# Mutating a nanobody against UDP-glucuronate decarboxylase

The target was UDP-glucuronate decarboxylase, the enzyme that converts UDP-glucuronate to UDP-xylose. Its site was a patch of helices and adjoining loops, and the binder was a 112-residue nanobody.

Target sequence, possibly a single domain of the enzyme: MFHLASPASPIDYLDLPIQTLKVGALGTYNMLGLAKEHGARFLLASTSEVYGDPLVNPQPETYWGNVNPIGPRGVYDEAKRYAEAITMAYHRYHGMDTRIARIFNTYGPRMRAGDGRVVPNFINQALKGEGLTVYGDGLQTRSFCYVSDLVGGLFRLMMSDFSDPVNIGNQEEMTVLEFAEIVVEITGSDSRITFEDLPVDDPKVRRPDISRAKDVLGWEPVVGLDEGLGFTIKYFEGIL

Starting nanobody: EVQLVESGGGLVQAGGSLRLSCVASGIDLSAFRRAWYRQPPGNERDWVATIELDYTAEADSVKGRFTVSRDNAKNTLYLQMNSLEPEDTATYYCWDHLFRIWGQGTLVTVSS

Predicted starting complex, target first:
């Protein structure tokens, strides 16, 4: 659970049981219908993927995104963009009490070892003494938000009356290579850094503008990478 | 409304022990993340220890001497302080990450 990890967790605060753990276009439509029927507040766990391969850094909520609609990731990105569109339609035309969180890269304990994301992958590789797999030249940047900060942001958004999308993430930006080096250092691993070809449609720059979260929610991340990685590494040490 | 109340501070001789308590009201203590901070006289507030789920971390200056724990049945966060030194003299604060709130603090004085 804590993997807040489940963007669907805030939806579980609705008066009705959530029948699916992963929300696609049809899942969002069905959950909106249930929330409307019972007058429940609805929070959409949206994603920074709605921005696609952004041409603007950092990404403000007013940026419309740059998405290849027919690329390998396009169906997923467009499903999330549709979820935002239909959530706003229910708000505007049905008066539904809705919230939209655009969640940027998060990390923390209870991520699965086979998650496929850079943080759990690097940690598991380092703890096993394997090479850390960096895609491309590793100069692409990411920001990483510790999961307890994410929960705080989602909670404040849920308690607010703000219906437009809000970025929830960390503005601190670093290269994937810098991050790999930090993981090797903190784990004390002898692991080497290895390189492989960059996946198709992988965005090179992903960083939230969190001005809206600060102004509307009084929220910003406070857990630094060293502290957050310490807790995350302890978790993975306990399951290996 | 969520409130945090610290207790257990006092005067103790160097080498001694104290256990601080932080009782939370208006929220289930199984809440995700809580911490202890301290403010030495005339100085800034410093991080001491954090508990999150089953995991803990302590500042280097107190590692091995201080232990953070919690009792969910009593809705209470604890800080066990052993081998106290005069440099540990401070007002100790409980902090809740979810609500971003502080307690009012409890004074610990370590005499030589």
């Amino acid at each position: 659970m804590f993997h807040l990890a489940s963007p669907a967790s805030p939806i579980d605060y609705l008066d009705l049981p959530i029948q699916t753990l992963k929300v696609g276009a049809l899942g969002t439509y069905n959950m909106l219908g249930l929330a409307k029927e019972h007058g429940a507040r609805f929070l959409l766990a949206s994603t920074s993927e709605v921005y696609g391969d952004p041409l603007v850094n950092p990404q403000p909520e007013t940026y419309w995104g740059n998405v290849n609609p027919i690329g390998p990731r396009g169906v997923y990105d467009e499903a999330k963009r549709y979820a935002e569109a239909i959530t706003m339609a229910y708000h505007r035309y049905h008066g539904m009490d809705t919230r939209i969180a655009r969640i940027f890269n998060t990390y923390g304990p209870r991520m699965r070892a086979g998650d496929g994301r850079v943080v759990p992958n690097f940690i598991n590789q380092a703890l096993k003494g394997e090479g850390l797999t960096v895609y491309g030249d590793g100069l692409q940047t990411r920001s990483f938000c510790y999961v307890s900060d994410l929960v705080g942001g989602l909670f404040r958004l849920m308690m607010s009356d703000f219906s437009d999308p809000v970025n929830i993430g960390n503005q601190e930006e670093m290269t994937v290579l810098e991050f790999a080096e930090i993981v090797v250092e903190i784990t004390g691993s002898d692991s080497r850094i290895t390189f492989e070809d960059l996946p198709v449609d992988d965005p090179k720059v992903r960083r939230p503008d969190i001005s809206r979260a600060k102004d509307v929610l009084g929220w910003e991340p406070v857990v630094g990478l060293d502290e957050g990685l310490g807790f995350t590494i302890k978790y993975f040490e306990g399951i290996l | 409304e969520v409130q945090l109340v610290e207790s257990g501070g006092g005067l103790v001789q160097a080498g001694g022990s104290l256990r601080l308590s932080c009782v939370a009201s208006g929220i289930d203590l199984s809440a995700f993340r809580r911490a202890w901070y301290r403010q030495p006289p005339g100085n800034e507030r410093d991080w001491v220890a954090t508990i999150e789920l089953d995991y803990t971390a302590e500042a280097d200056s107190v590692k091995g001497r201080f232990t953070v724990s919690r009792d969910n049945a009593k809705n209470t966060l604890y800080l066990q302080m052993n081998s106290l030194e005069p440099e540990d003299t401070a007002t100790y604060y409980c902090w809740d990450h979810l609500f971003r709130i502080w307690g009012q603090g409890t004074l610990v004085t370590v005499s030589s």

Numbering is sequential along each chain and follows no antibody scheme. At the site, the target offered nonpolar surface (V151, F155, V222, V223, F231), hydroxyl groups (Y146, S148) and charges (D149, R156, E227, K234).

All structures and changes in binding described here were computed, and none was measured. Each variant was made from the best design so far, called the reference, and compared with it. Mutations were always in the binder.

## 1. A57->V

A57->V, in CDR2, ranked worse than the starting design. The alanine had rested against target F231, whereas the valine variant could not be placed reliably on the target. Valine adds two methyl groups and may have fitted poorly among the surrounding residues, but there were no new contacts to confirm this. The starting design remained the reference.

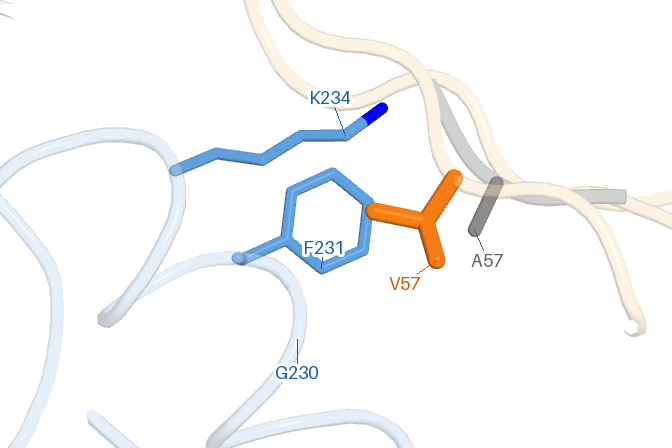
A57->V beside target G230, F231 and K234, with the old side chain in gray, the new one in orange and target residues in blue. Throughout, dashed lines are the polar contacts of just the one model drawn; the description keeps to bonds found in a majority of the models.

## 2. R33->H/Y55->E/A57->V

R33->H/Y55->E/A57->V was predicted to bind far better. In CDR1, R33 had formed a salt bridge with target E227 and lain against target S148 and V223. H33 kept that packing and replaced the salt bridge with hydrogen bonds to both S148 and E227. Binder W47, in the framework, also gained a hydrogen bond and packing with E227. The compact imidazole may have linked the two polar groups while leaving room for the tryptophan.

In CDR2, Y55 had touched target P109, F231, K234 and Y235, of which E55 kept only F231. V57 reached target G230 as well as F231. In CDR3, contact with target V222 passed from R100 to H97.

Since A57->V alone had ranked worse, the gain apparently depended on one or both of the other mutations. All three were carried forward in the new reference.

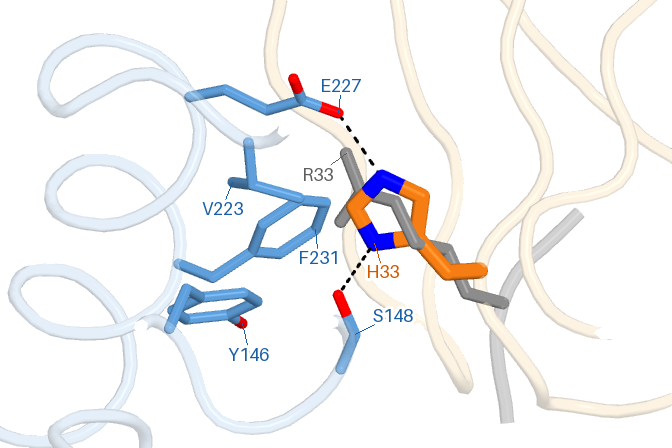
R33->H among target Y146, S148, V223, E227 and F231.

## 3. E55->D/V57->D/F99->G

The predicted effect of E55->D/V57->D/F99->G was strongly negative, and no dependable complex emerged. In the reference, binder E55 and V57 had both leaned on target F231, while F99 in CDR3 had covered target F155 and made a backbone hydrogen bond to target R156. Aspartate at 57 would bring a charge to a nonpolar spot near the target's acidic D226 and E227, and glycine at 99 would remove the ring altogether. Either could have contributed, as could the shorter side chain at 55. The reference was kept.

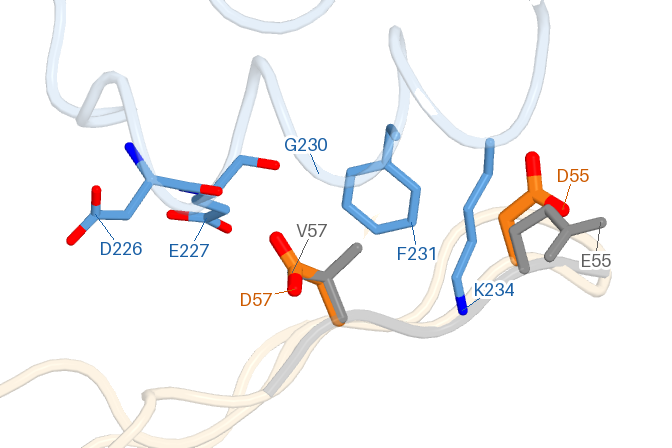
V57->D and E55->D laid onto the reference pose, with target D226, E227, G230, F231 and K234.

## 4. F32->L/T50->I/F99->I

F32->L/T50->I/F99->I was far less likely to bind, by the model, and its position on the target was uncertain. T50 in CDR2 had hydrogen-bonded to target E227 and packed against E227 and F231. Isoleucine is branched like threonine, but is larger and has no hydroxyl. The other two mutations removed aromatic rings that had met target S148 and V151 (from F32 in CDR1) and F155 (from F99). The three effects could not be separated, and no mutation was retained.

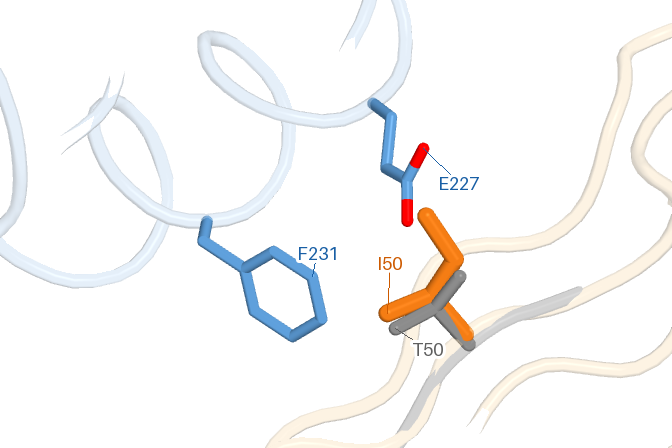
T50->I superimposed on the reference pose, next to target E227 and F231.

## 5. L29->I

L29->I ranked about level with the reference. Neither isomer at this CDR1 position made lasting contact with the target. Elsewhere, binder H97 gained a hydrogen bond to target S148, and binder R100 no longer sat close to the like charge of target R156. Both shifts looked chemically favorable but brought no clear benefit, so leucine stayed.

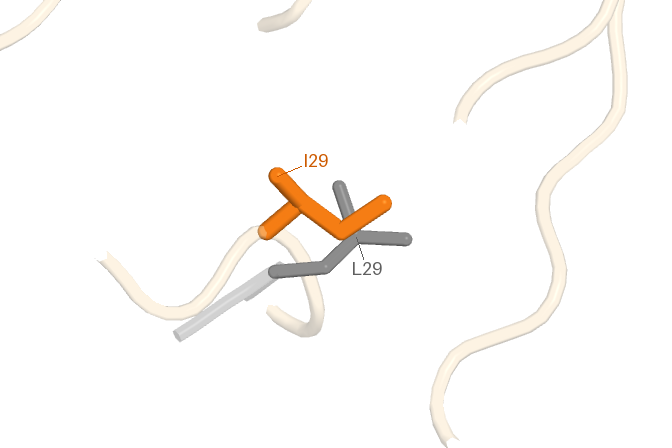
L29->I, with no target residue near enough to be drawn.

## 6. H97->N

With H97->N in CDR3, the nanobody was predicted to bind better. The histidine had hydrogen-bonded to target D149 and the backbone of target S148, and had packed against both and against target V222. Asparagine gave up the packing but made hydrogen bonds to S148 and D149. A small amide may suit this polar spot better than a ring.

The close approach of positive charges between binder R100 and target R156 also disappeared, although the same relief had not improved variant 5. N97 was carried forward in the new reference.

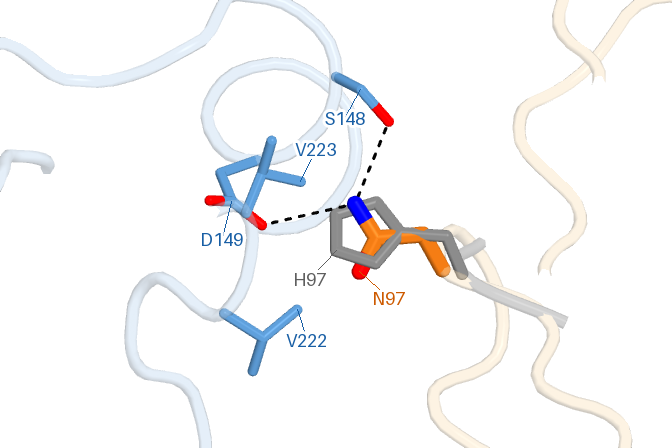
H97->N with target S148, D149, V222 and V223.

## 7. F32->N/E52->M/F99->Y

F32->N/E52->M/F99->Y was far inferior by the score. N32 lost the phenylalanine's hold on target S148 and V151, and neighboring binder H33 lost its hydrogen bond to S148 and its contact with target V223. In CDR2, M52 still touched target F231 but lacked the glutamate's hydrogen bond and packing with target Y146. Binder R100 again came close to the charge of target R156.

Y99 preserved the contacts of F99, which pointed to positions 32 and 52 as the likelier causes without isolating either. The reference was unchanged.

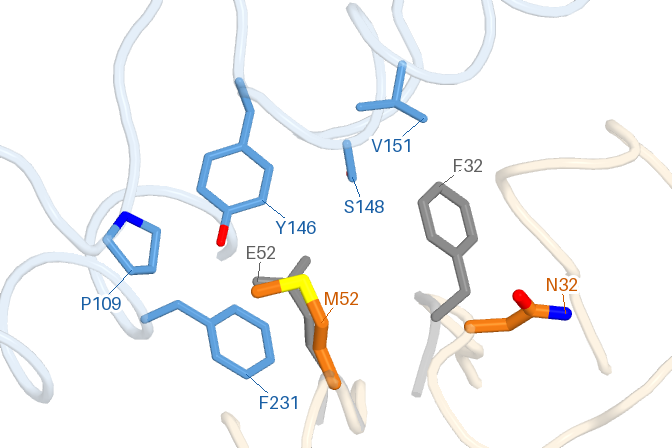
E52->M and F32->N with target P109, Y146, S148, V151 and F231.

## 8. F32->T/H33->S/R100->L

F32->T/H33->S/R100->L ranked far worse. The two CDR1 rings had together contacted target Y146, S148, V151, V223 and E227. Neither threonine nor serine engaged the target consistently, probably because they were too short. In CDR3, L100 still lay against target R156 and W219, but could not replace the arginine's salt bridge to target D149 or its hydrogen bond to the backbone of target E220. Losses in either loop could have explained the drop, and the variant was set aside.

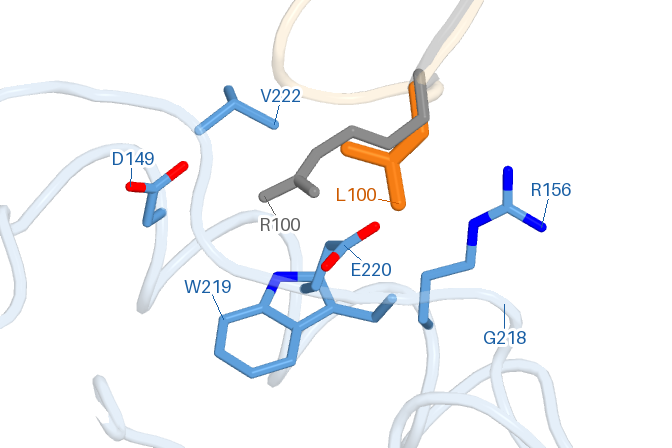
R100->L with target D149, R156, G218, W219, E220 and V222.

## 9. F32->M/T50->I/E52->D

For F32->M/T50->I/E52->D, the predicted effect was large and negative. No reliable binding arrangement was found, so only the old contacts offered clues. Methionine replaced a rigid ring beside target S148 and V151 with a flexible chain, and isoleucine again removed the hydroxyl that bonded to target E227. Aspartate kept the charge at 52 but may have been too short to reach target Y146. The reference stood.

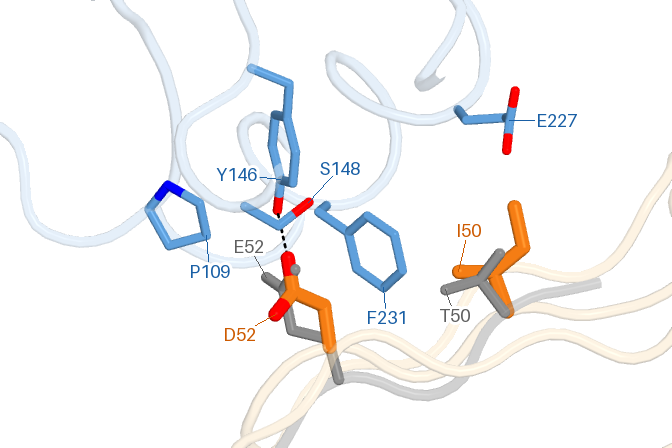
E52->D and T50->I laid onto the reference pose, with target P109, Y146, S148, E227 and F231.

## 10. E52->F/V57->L/R100->N

E52->F/V57->L/R100->N was predicted to bind far worse. F52 kept contact with target F231 but lost target Y146. N100 only grazed the target around R156 and E220, with no salt bridge to D149. Binder F32 lost its packing on target S148, and binder H33 lost its S148 hydrogen bond and its contact with target V223.

There were gains too: L57 extended to target K234, binder H33 and Y37 hydrogen-bonded to target Y146 and E227 respectively, and binder W95 met target V223. These apparently did not make up for the losses, and none of the mutations was kept.

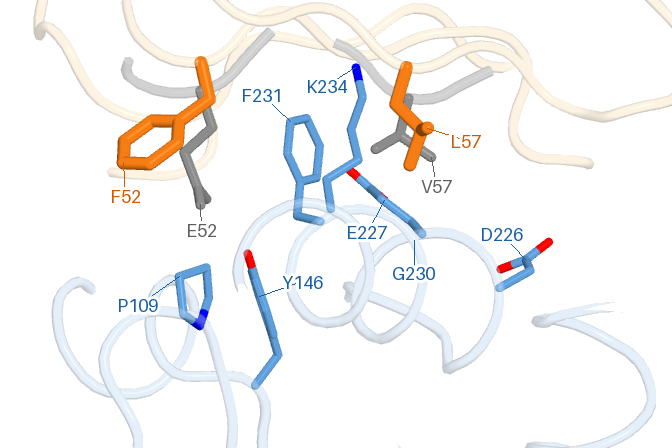
V57->L and E52->F with target P109, Y146, D226, E227, G230, F231 and K234.

## 11. A31->G

The predicted effect of A31->G was roughly neutral. This CDR1 residue had no persistent contact with the target before or after, so removing its methyl group presumably cost the interface little. Alanine was retained.

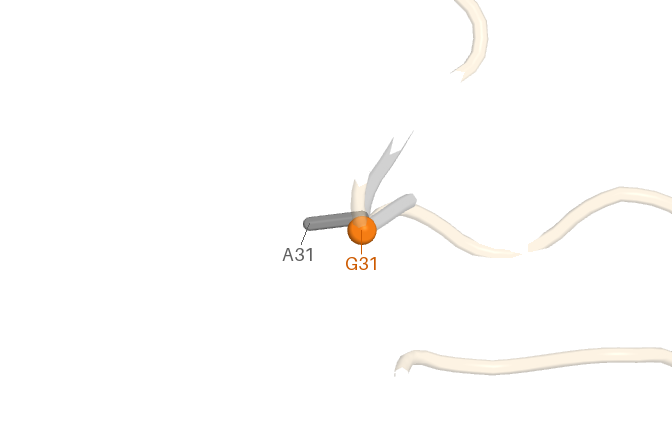
A31->G, with no target residue within drawing distance.

## 12. S30->G

S30->G left the nanobody about as likely to bind, by the model. Neither serine nor glycine held a steady target contact, consistent with this stretch of CDR1 lying outside the interface. The reference did not change.

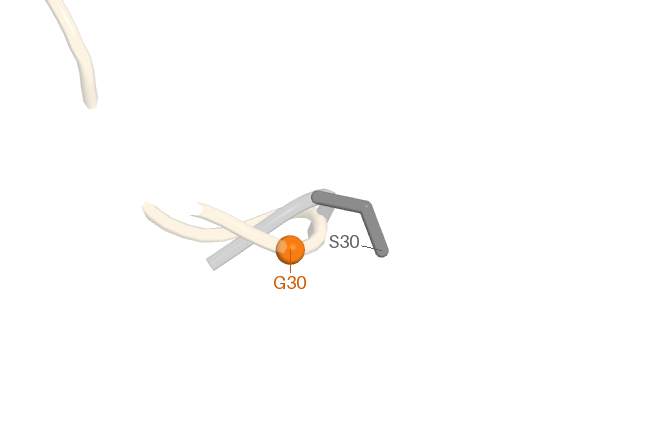
S30->G, with no target residue close enough to show.

## 13. T50->Q/E55->D/L98->I

By the score, T50->Q/E55->D/L98->I was far inferior, and it gave no trustworthy placement on the target. Glutamine can donate hydrogen bonds but may have been too long for the threonine's place against target E227 and F231. In CDR3, L98 had nestled against target V151 and F155, and moving its branch point toward the backbone could have spoiled that fit. Aspartate at 55 shortened another side chain that touched F231. The cause remained unresolved, and the variant was dropped.

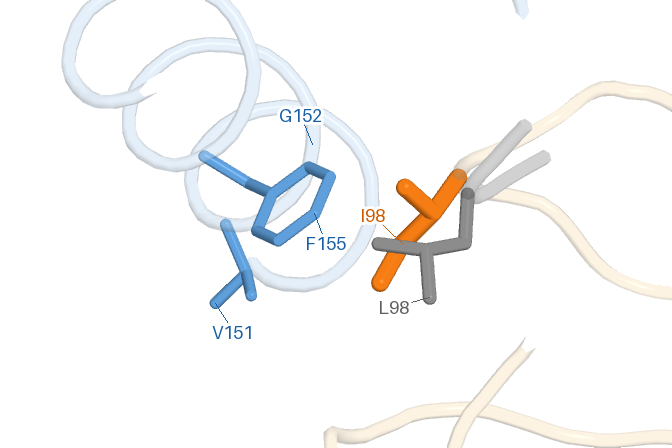
L98->I superimposed on the reference pose, with target V151, G152 and F155.

## 14. T50->I

T50->I on its own ranked far worse, again without a credible bound arrangement. The threonine had hydrogen-bonded to target E227 while packing against it and F231. Exchanging its hydroxyl for an ethyl group probably deprived the carboxylate of a partner, crowded the spot, or both. This mutation could therefore have been enough to account for variants 4 and 9, which said little about their other mutations. Threonine stayed.

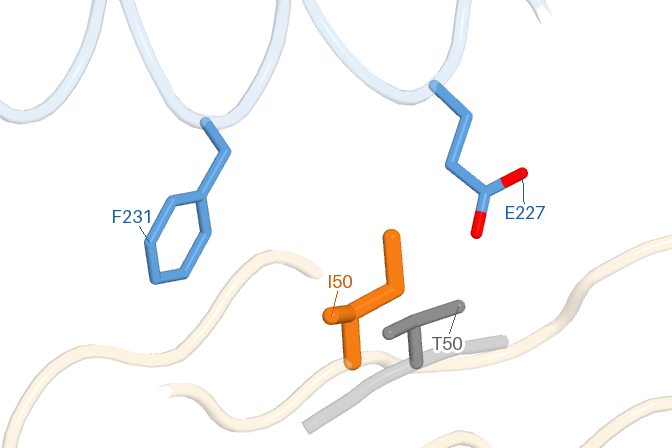
T50->I beside target E227 and F231.

## The resulting design

The best design was variant 6, carrying R33->H/Y55->E/A57->V/H97->N. It ranked far better than the starting nanobody, and its interface was predicted with confidence.

Final sequence: EVQLVESGGGLVQAGGSLRLSCVASGIDLSAFHRAWYRQPPGNERDWVATIELDETVEADSVKGRFTVSRDNAKNTLYLQMNSLEPEDTATYYCWDNLFRIWGQGTLVTVSS

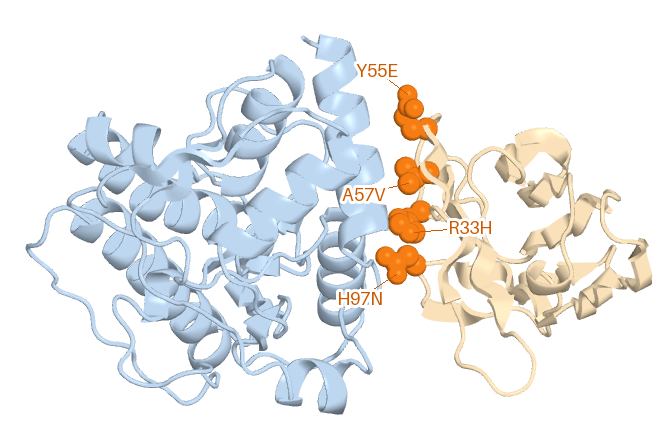
The whole final complex, with the target in pale blue, the binder in pale orange and the side chains that differ from the start as orange spheres.

## What this target wants from a binder

The predictions favored compact hydrogen-bonding side chains facing target S148, D149 and E227. Binder H33, W47 and T50 surrounded E227, while N97 paired with S148 and D149. Single mutations gave the clearest evidence: asparagine was preferred to histidine at 97, and threonine was strongly preferred to isoleucine at 50. H33, E55 and V57 were favored only as a set.

Around this polar center, the favored binder placed nonpolar side chains on nonpolar surface: F32 and L98 on target V151, L98 and F99 on target F155, and V57 on target G230 and F231. It also kept two long charged side chains, E52 bonding to target Y146 and R100 pairing with target D149. Support for these choices came from contacts and combined mutations, so their individual importance was less certain.

The predictions argued against larger side chains at binder position 50, and against combinations that removed the rings at 32, 33 or 99, put an acid at 57, or gave up the polar links at 52 and 100. The small changes tried at positions 29 to 31 made little predicted difference.